# Fitting a helical minibinder to a class II aldolase/adducin family protein

A methionine on one of the target's helices lies within reach of two binder helices, each meeting it with an aromatic ring. The target is a class II aldolase/adducin family protein from Desulfurobacteriaceae, possibly a single domain of it, and the binder is a 90-residue minibinder. All structures here are predicted, and each effect comes from comparing computed interface scores rather than from measurement.

Target sequence: MYEFLKEKKELVKVGKIIFESGLTDTHGGNISMRIDDYILIKKSGKMLGYLEPIDIVVTTVDENPMLDKNASIELKVHRAIYQAFPEVKGIVHAHSPYTVACSLVYDEIVPVDSEGKLLLGKIPVLSAKQVVSSDEVAQELPKLLKSSPVAVVKSHGPFAVGKTLEEALKYLSALENSCKIISILKAMEM

Starting binder sequence: SEEEEQEKIDSEEFQLLNERLFIKLFELAKAIANGDDEAAEALIAEIEETLEKLFAIAERAPSVRDQLDTLRYYRGKFRRRRRRYRRRRR

In silico complex, binder last:
């Protein structure tokens, strides 16, 4: 009966990993996957750590009011990314605390650990007037993602992309680890 | 209770069939636009079957009975599109 059940189960699994790994607060974050003309995305108001397949909304890459109903409030941002980059098949957004902290201090996050240097390079930070459900973020974030697998909305959190949902998760996790190391090093100076 | 569990089952089944309905309506619009008559007729049959199941649930299940007017609205739109599509093919 479930349309896209295998794919919905993958989103459920990734949501749990994000929460259990401390990559977000309980109600923050949203994740999605693209399959052909479809976007599968977390339902509005649902906790990443406790998703069930029925909490995954199926909608389309182009706007579809009947299917868009109840999708995450960040759907417009996810949609803009998928429309800009046909090769992107997974998007992960979370309220990752060390990444958010670094975004408040730096206009560009530069990992200092070997893994972050290898995987990420320099990570752009976007300052926007509205950071949630934002037309500005939907317009500007794709520009930053042309040359980086992750971009951070200042004060709000990272958006990581990948050719798979797992790859997007890898970049999000790597950035949060790099930001944690940066934060630890700063604390050691004091 | 068994009543609470049945209400959850009916509500979830209705939600899943409703999602299927709108996915199939999206695919039908694409099939018609592309001139794919074999796909269009298959989708029409799937939509008819899905609507039957949705109405059966909404008529018997208190938790989703308020969806009957919405279902009637979309069934009417679908039947008008189906009639127009089949008329043009003749």
């Amino acid at each position: 009966m479930y349309e896209f059940l295998k794919e919905k189960k993958e989103l459920v699994k990734v949501g749990k990993i994000i929460f259990e790994s401390g990559l977000t607060d309980t109600h923050g974050g949203n994740i999605s996957m693209r399959i052909d003309d479809y976007i599968l995305i977390k339902k509005s108001g649902k906790m990443l750590g406790y998703l069930e397949p029925i909490d995954i909304v199926v909608t389309t890459v182009d706007e579809n009011p009947m299917l868009d109903k109840n999708a995450s409030i960040e759907l417009k941002v996810h949609r803009a990314i998928y429309q800009a980059f046909p090769e992107v098949k997974g998007i992960v957004h979370a309220h990752s605390p060390y990444t958010v902290a670094c975004s408040l201090v730096y206009d560009e996050i530069v990992p200092v650990d070997s893994e972050g240097k290898l995987l990420l390079g320099k990570i752009p930070v976007l300052s926007a007037k509205q950071v949630v459900s934002s037309d500005e973020v939907a317009q500007e974030l794709p520009k930053l993602l042309k040359s980086s697998p992750v971009a951070v909305v200042k004060s709000h959190g990272p958006f990581a992309v990948g050719k798979t949902l797992e790859e997007a998760l890898k970049y999000l996790s790597a950035l949060e680890n790099s930001c944690k190391i940066i934060s630890i090093l700063k604390a050691m100076e004091m | 209770s068994e009543e609470e569990e049945q209400e959850k089952i009916d509500s979830e089944e209705f939600q899943l069939l409703n999602e299927r309905l709108f996915i199939k309506l999206f695919e039908l619009a694409k099939a018609i636009a592309n001139g794919d008559d074999e796909a269009a007729e298959a989708l029409i049959a799937e939509i008819e079957e899905t609507l039957e199941k949705l109405f059966a649930i909404a008529e018997r299940a208190p938790s989703v009975r308020d969806q009957l007017d919405t279902l009637r609205y979309y069934r009417g739109k679908f039947r008008r599109r189906r009639r127009r599509y089949r008329r043009r093919r003749r």

Each variant is built on the baseline, the best design so far, and compared with it. Residues belong to the binder unless marked as the target's.

## Helix 1 across the target's strands

We begin with E19K+F22L+E27W. E19 forms a salt bridge with target K8 and lies against target V58, hydrogen bonding to its backbone. F22 rests on target M66 and L67, and E27 hydrogen bonds to target Y38. The variant scores far below the baseline and has no reliable predicted pose. A lysine facing target K8 could be repelled, but the three mutations cannot be separated.

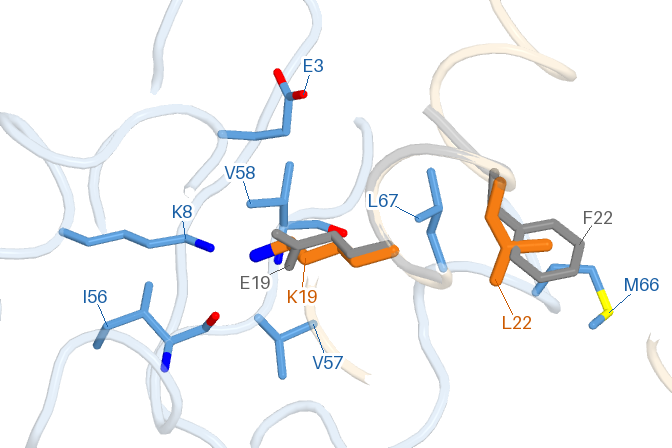
E19K and F22L near target K8, V58, M66 and L67, with old side chains in gray, new ones in orange and target residues in blue. Throughout, dashed lines are the polar contacts of just the one model drawn; some don't hold up in repeat predictions, and the text doesn't count them.

E13D+E19F+F26M alters the same central glutamate, along with E13, which touches target M1, and F26, which covers target D37, Y38 and T60. The score falls far below the baseline, and the binder cannot be placed with confidence. Phenylalanine can make neither of E19's polar bonds, which may be part of the reason.

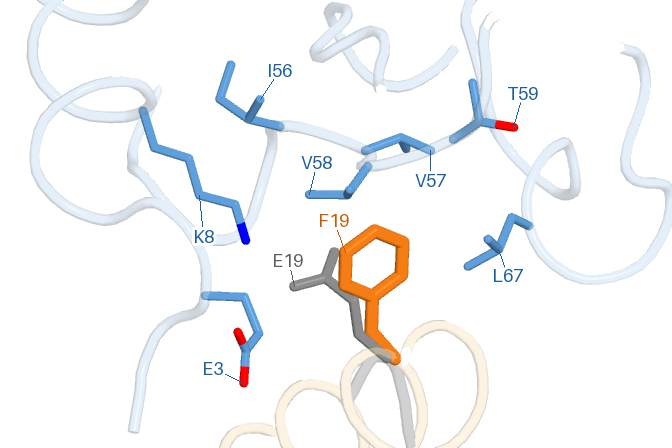
E19F among target K8, V58 and L67.

K24L replaces a lysine that only grazes target E3. It scores about level with the baseline and is not kept. The leucine finds no lasting partner, suggesting that this position contributes little to the interface.

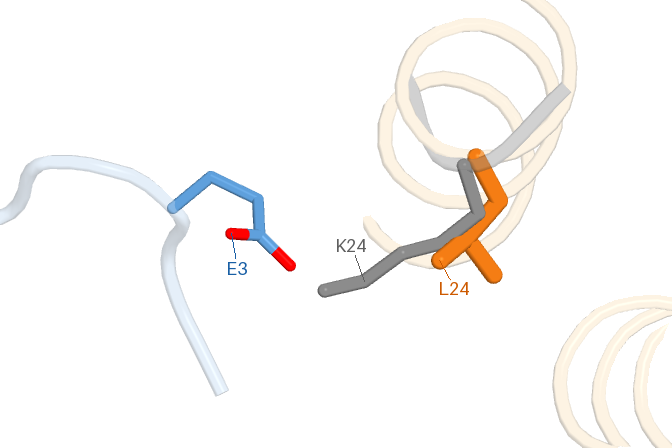
K24L beside target E3.

In E19F+F26K+E27R, the partner of target K8 changes together with both the ring and the carboxylate that meet target Y38. This combination lands far below the baseline, with no dependable pose. Removing two acids and adding two bases may suit the surface around target E3 and D37 poorly, though no one mutation can be blamed.

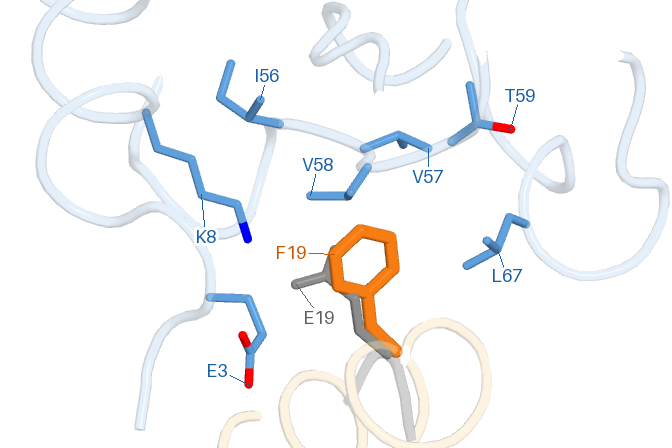
E19F with target K8 and the stretch from I56 to T59.

Q15R changes a glutamine that leans on target I54 and hydrogen bonds to its backbone. The variant scores below the baseline. Arginine preserves both interactions but brings its positive charge close to target K43, so repulsion is the likely cost.

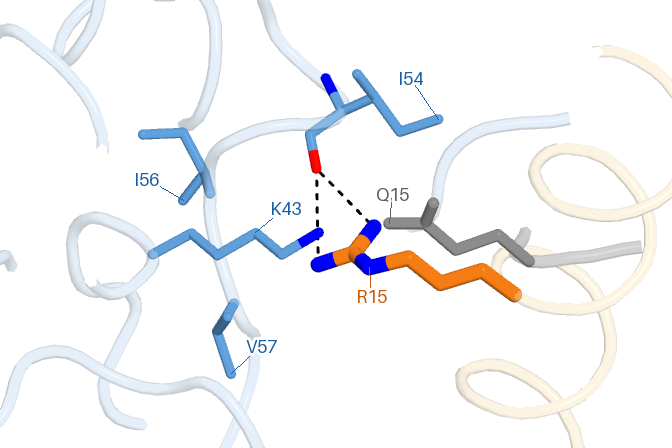
Q15R near target K43 and I54.

Now consider E13R+F22L+K30H. Beforehand, E13 touches target M1, F22 sits on target M66 and L67, and K30 forms a salt bridge with target D37. The result is below the baseline. L22 still reaches both hydrophobic partners, but R13 and H30 make no steady contact, and F26 parts from target D37. These losses toward the edges could explain the drop, as could the smaller side chain at 22.

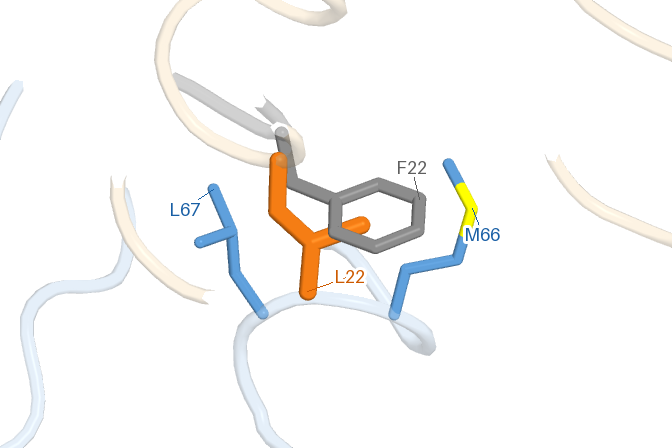
F22L against target M66 and L67.

E27L puts leucine in place of the glutamate that hydrogen bonds to target Y38. It scores far below the baseline, and the predicted placement becomes uncertain. Leucine's side chain cannot accept a hydrogen bond from a tyrosine hydroxyl, so the starting design seems to depend on the polarity or charge at this position.

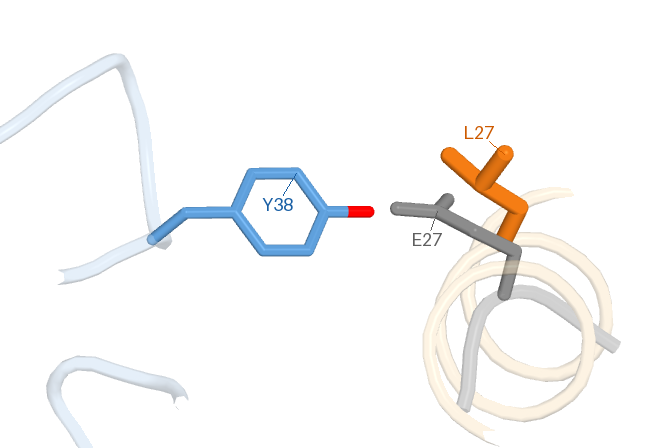
E27L beside target Y38.

E12I+K24Y+E27I changes that glutamate too, plus E12, which rests on target I54, and K24, at the fringe near target E3. Its score is far below the baseline, and no trustworthy pose emerges. Given E27L, the hydrophobic residue at 27 could be enough to explain this, leaving the other two effects unknown.

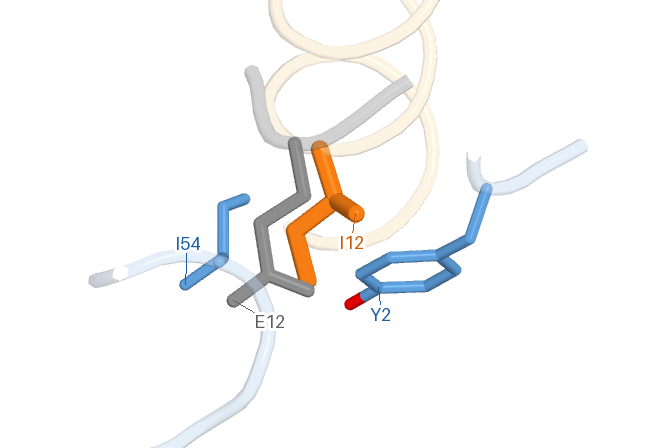
E12I near target Y2 and I54.

E19H alters only the residue that links target K8 and the backbone of target V58. The variant comes in far below the baseline, without a confident placement. Histidine is mostly neutral and probably cannot replace a carboxylate that both pairs with lysine and accepts a backbone hydrogen bond. This single mutation also makes the loss of E19 a strong suspect in the earlier combinations that changed it.

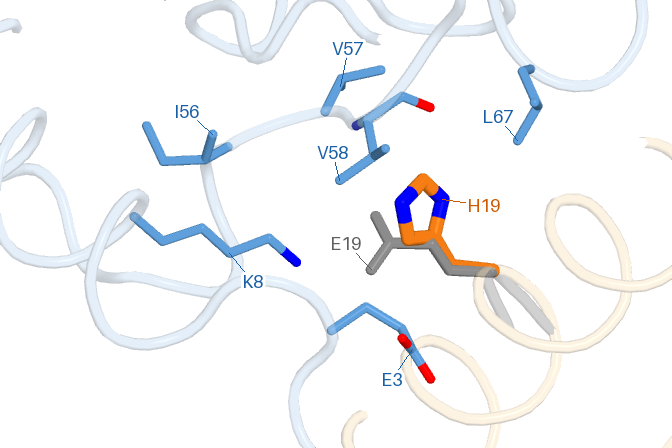
H19 and the original E19 near target K8, V57 and V58.

## The start of helix 1 and target I54

With Q15I, a branched hydrocarbon replaces the glutamine that touches target I54 and bonds to its backbone. The score is roughly unchanged, so the starting design remains the baseline. Isoleucine keeps the packing without the hydrogen bond. Either that bond is worth little, or hydrophobic contact makes up for it. Compare Q15R, which keeps the bond yet scores lower: charge seems to matter more here.

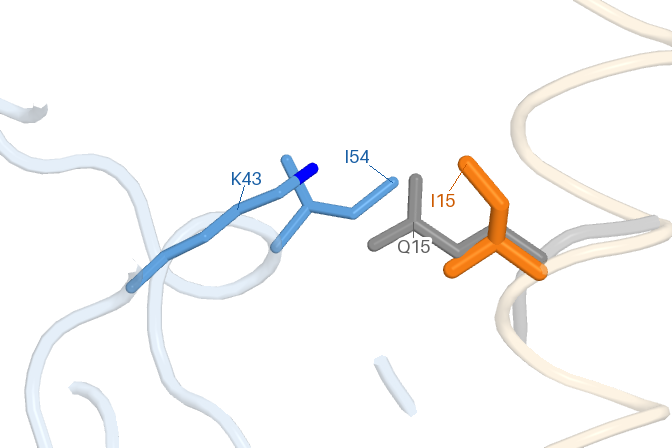
Q15I beside target I54 and K43.

E12D shortens the acid resting on target I54 by one methylene. It scores above the baseline and is carried forward. D12 still touches target I54, but the binder shifts. Q15 gains a hydrogen bond to target K43, and F14 and N18 settle against target M66. Meanwhile Q15, I23 and F26 lose their packing with target I54, V58 and D37, respectively. The benefit probably comes from this reseating, showing how far a conservative mutation can reach.

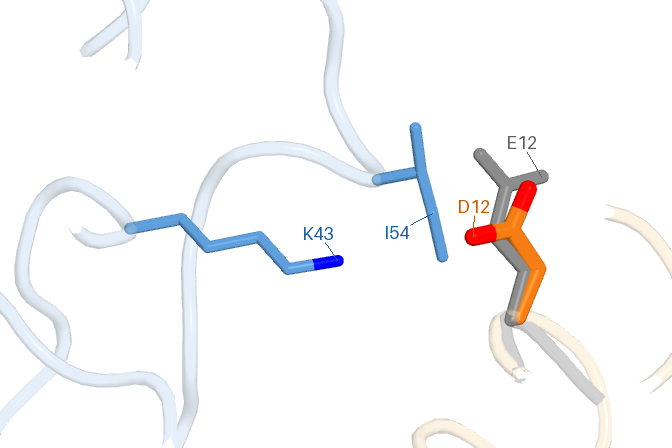
E12D near target I54 and K43.

## Around target M66 and the middle of helix 1

F22D+Q67M+Y74F involves two helices. On helix 1, F22 nestles among target N64, M66 and L67. On helix 3, Q67 brushes target M66 and K69, and Y74 lies against target M66. The variant scores far below the baseline and cannot be positioned reliably. Pressing a charged aspartate onto a largely hydrophobic patch is a plausible cause, although its effect is not isolated.

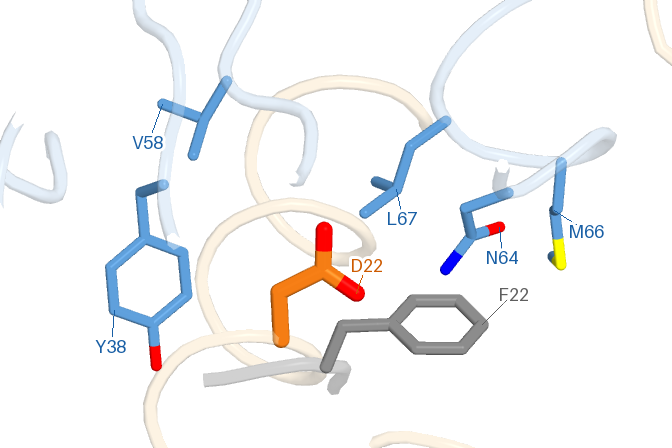
F22D facing target N64, M66 and L67.

F14Y adds a hydroxyl to a ring that now touches target M66. Variant and baseline score about the same, and F14 stays. The tyrosine has no steady contact, N18 stops packing against target M66, and D66 loses its salt bridge with target K69. Gains elsewhere may compensate: Q15 and I23 return to target I54 and V58, and R20 bonds to the backbone of target M1.

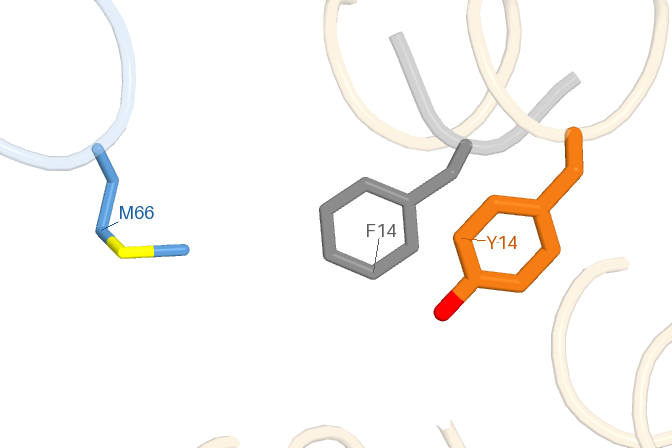
F14Y beside target M66.

Next is L16Y+N18L+E19D. L16 lies on target Y2 and I54, N18 touches target M66 and bonds to its backbone, and E19 holds target K8 and V58. The score drops far below the baseline. In a shifted pose, Y16 contacts target M1 and Y2 and bonds to the backbone of the former, L18 has no stable partner, and D19 merely grazes target L67. Aspartate keeps the charge but makes neither of E19's polar bonds. It may be too short, although the other mutations could also displace it.

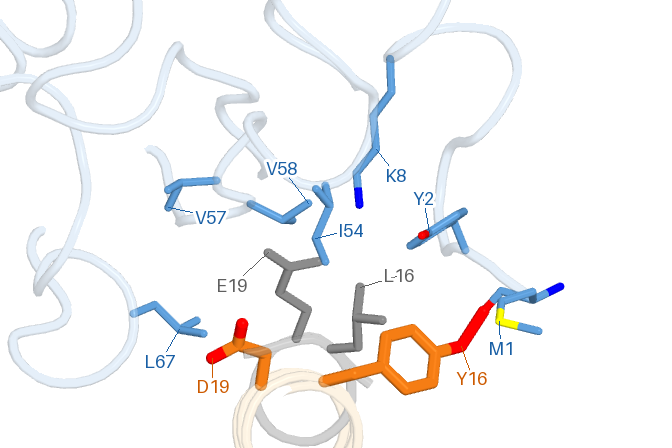
L16Y and E19D with target M1, Y2, K8, V58 and L67.

## The edges at target Y38, K69 and I54

F26T exchanges the ring lying on target Y38 and T60 for a small polar side chain. This variant scores above the baseline and takes its place, with E12D retained. T26 hydrogen bonds to target Y38, and farther along the helix L16 picks up target M1. The new bond may account for the gain, and an aromatic ring appears unnecessary here.

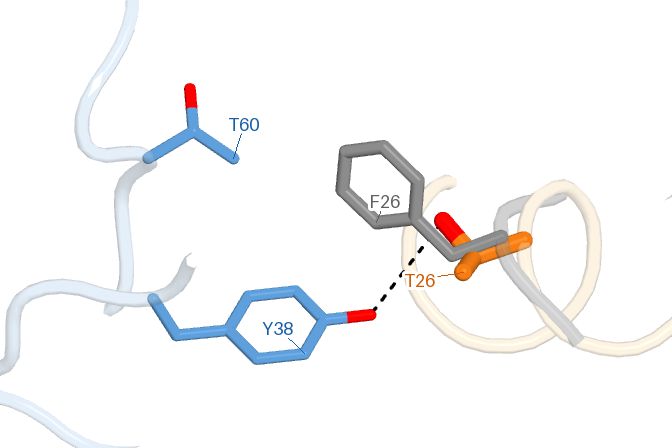
F26T near target Y38 and T60.

On helix 3, D66E lengthens the acid that forms a salt bridge with target K69. It scores on a par with the baseline and is set aside. The bridge survives, suggesting that a flexible lysine can meet either acid. Some contacts lapse without evident cost, including a Q15 bond to the backbone of target I56.

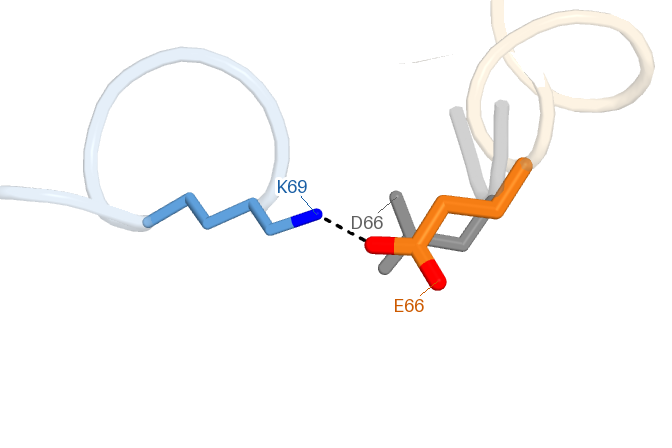
D66E opposite target K69.

T26M+Q67Y+T70G changes the threonine bonded to target Y38, the glutamine now resting on target K69, and the threonine touching target M66. Together they score above the baseline, and all three are kept. M26 lies against target D37 and Y38. Y67 spreads over target M66 and K69 and hydrogen bonds to target N70. G70 hardly reaches target M66, and F14 and N18 no longer pack there. The tyrosine's broad contact is an appealing explanation, but the gain belongs to the combination.

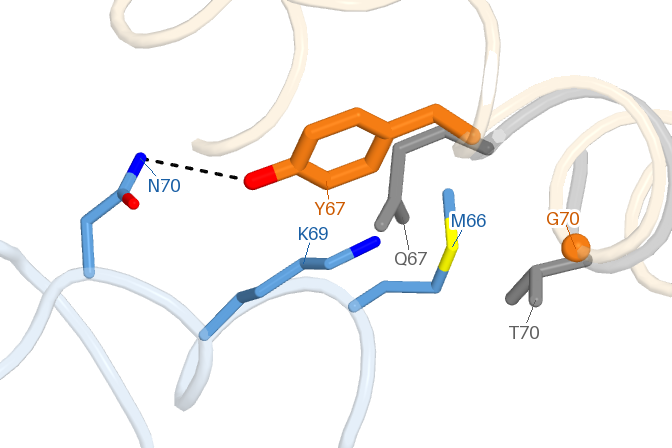
Q67Y and T70G with target M66, K69 and N70.

K8Y mutates the binder's own K8, which makes only glancing contact with target I54. It scores below the baseline and is dropped. The tyrosine has no steady contact with the target, and the contacts do not explain the decline.

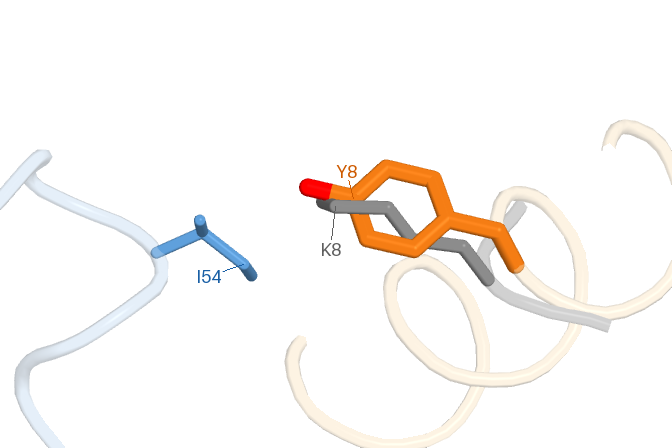
Binder mutation K8Y near target I54.

## The whole interface

The best design overall is E12D+F26M+Q67Y+T70G relative to the start. It scores far above the starting design, and its interface is predicted with confidence.

Final binder sequence: SEEEEQEKIDSDEFQLLNERLFIKLMELAKAIANGDDEAAEALIAEIEETLEKLFAIAERAPSVRDYLDGLRYYRGKFRRRRRRYRRRRR

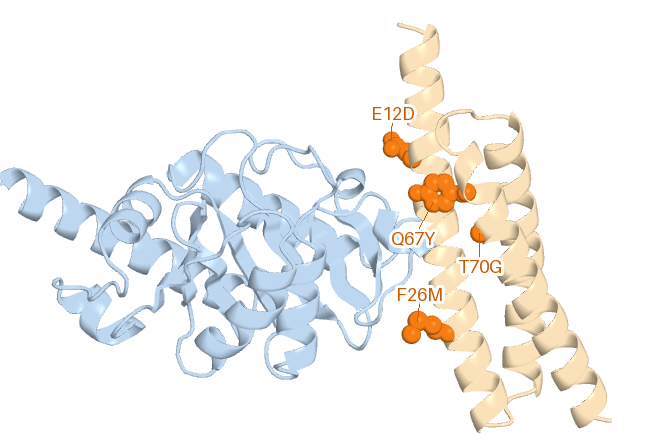
The final complex, with the target in pale blue, the binder in pale orange and side chains that differ from the start as orange spheres.

The predictions favor a binder centered on glutamate at 19, reaching both target K8 and the backbone of target V58. Around it they favor hydrophobic side chains: L16 on target M1, Y2 and I54, F22 on target M66 and L67, and I23, never itself mutated, on target F4 and Y38. Toward the start of helix 1, aspartate is preferred to glutamate at 12, and an uncharged residue suits 15. At 26, threonine or, in combination with the helix 3 mutations, methionine can meet target Y38. Helix 3 surrounds target M66 with Y67, L71 and Y74, and either acid at 66 pairs with target K69.

The predictions argue against replacing E19, since every variant that does so scores far below its baseline. They also disfavor a positive charge at 15, tyrosine at 8 and, on less direct evidence, a charge at 22. Hydrophobic replacements for E27 are best avoided too, with the caveat that they are tested only in the starting design, and that E27's bond to target Y38 is not a steady feature of the final model.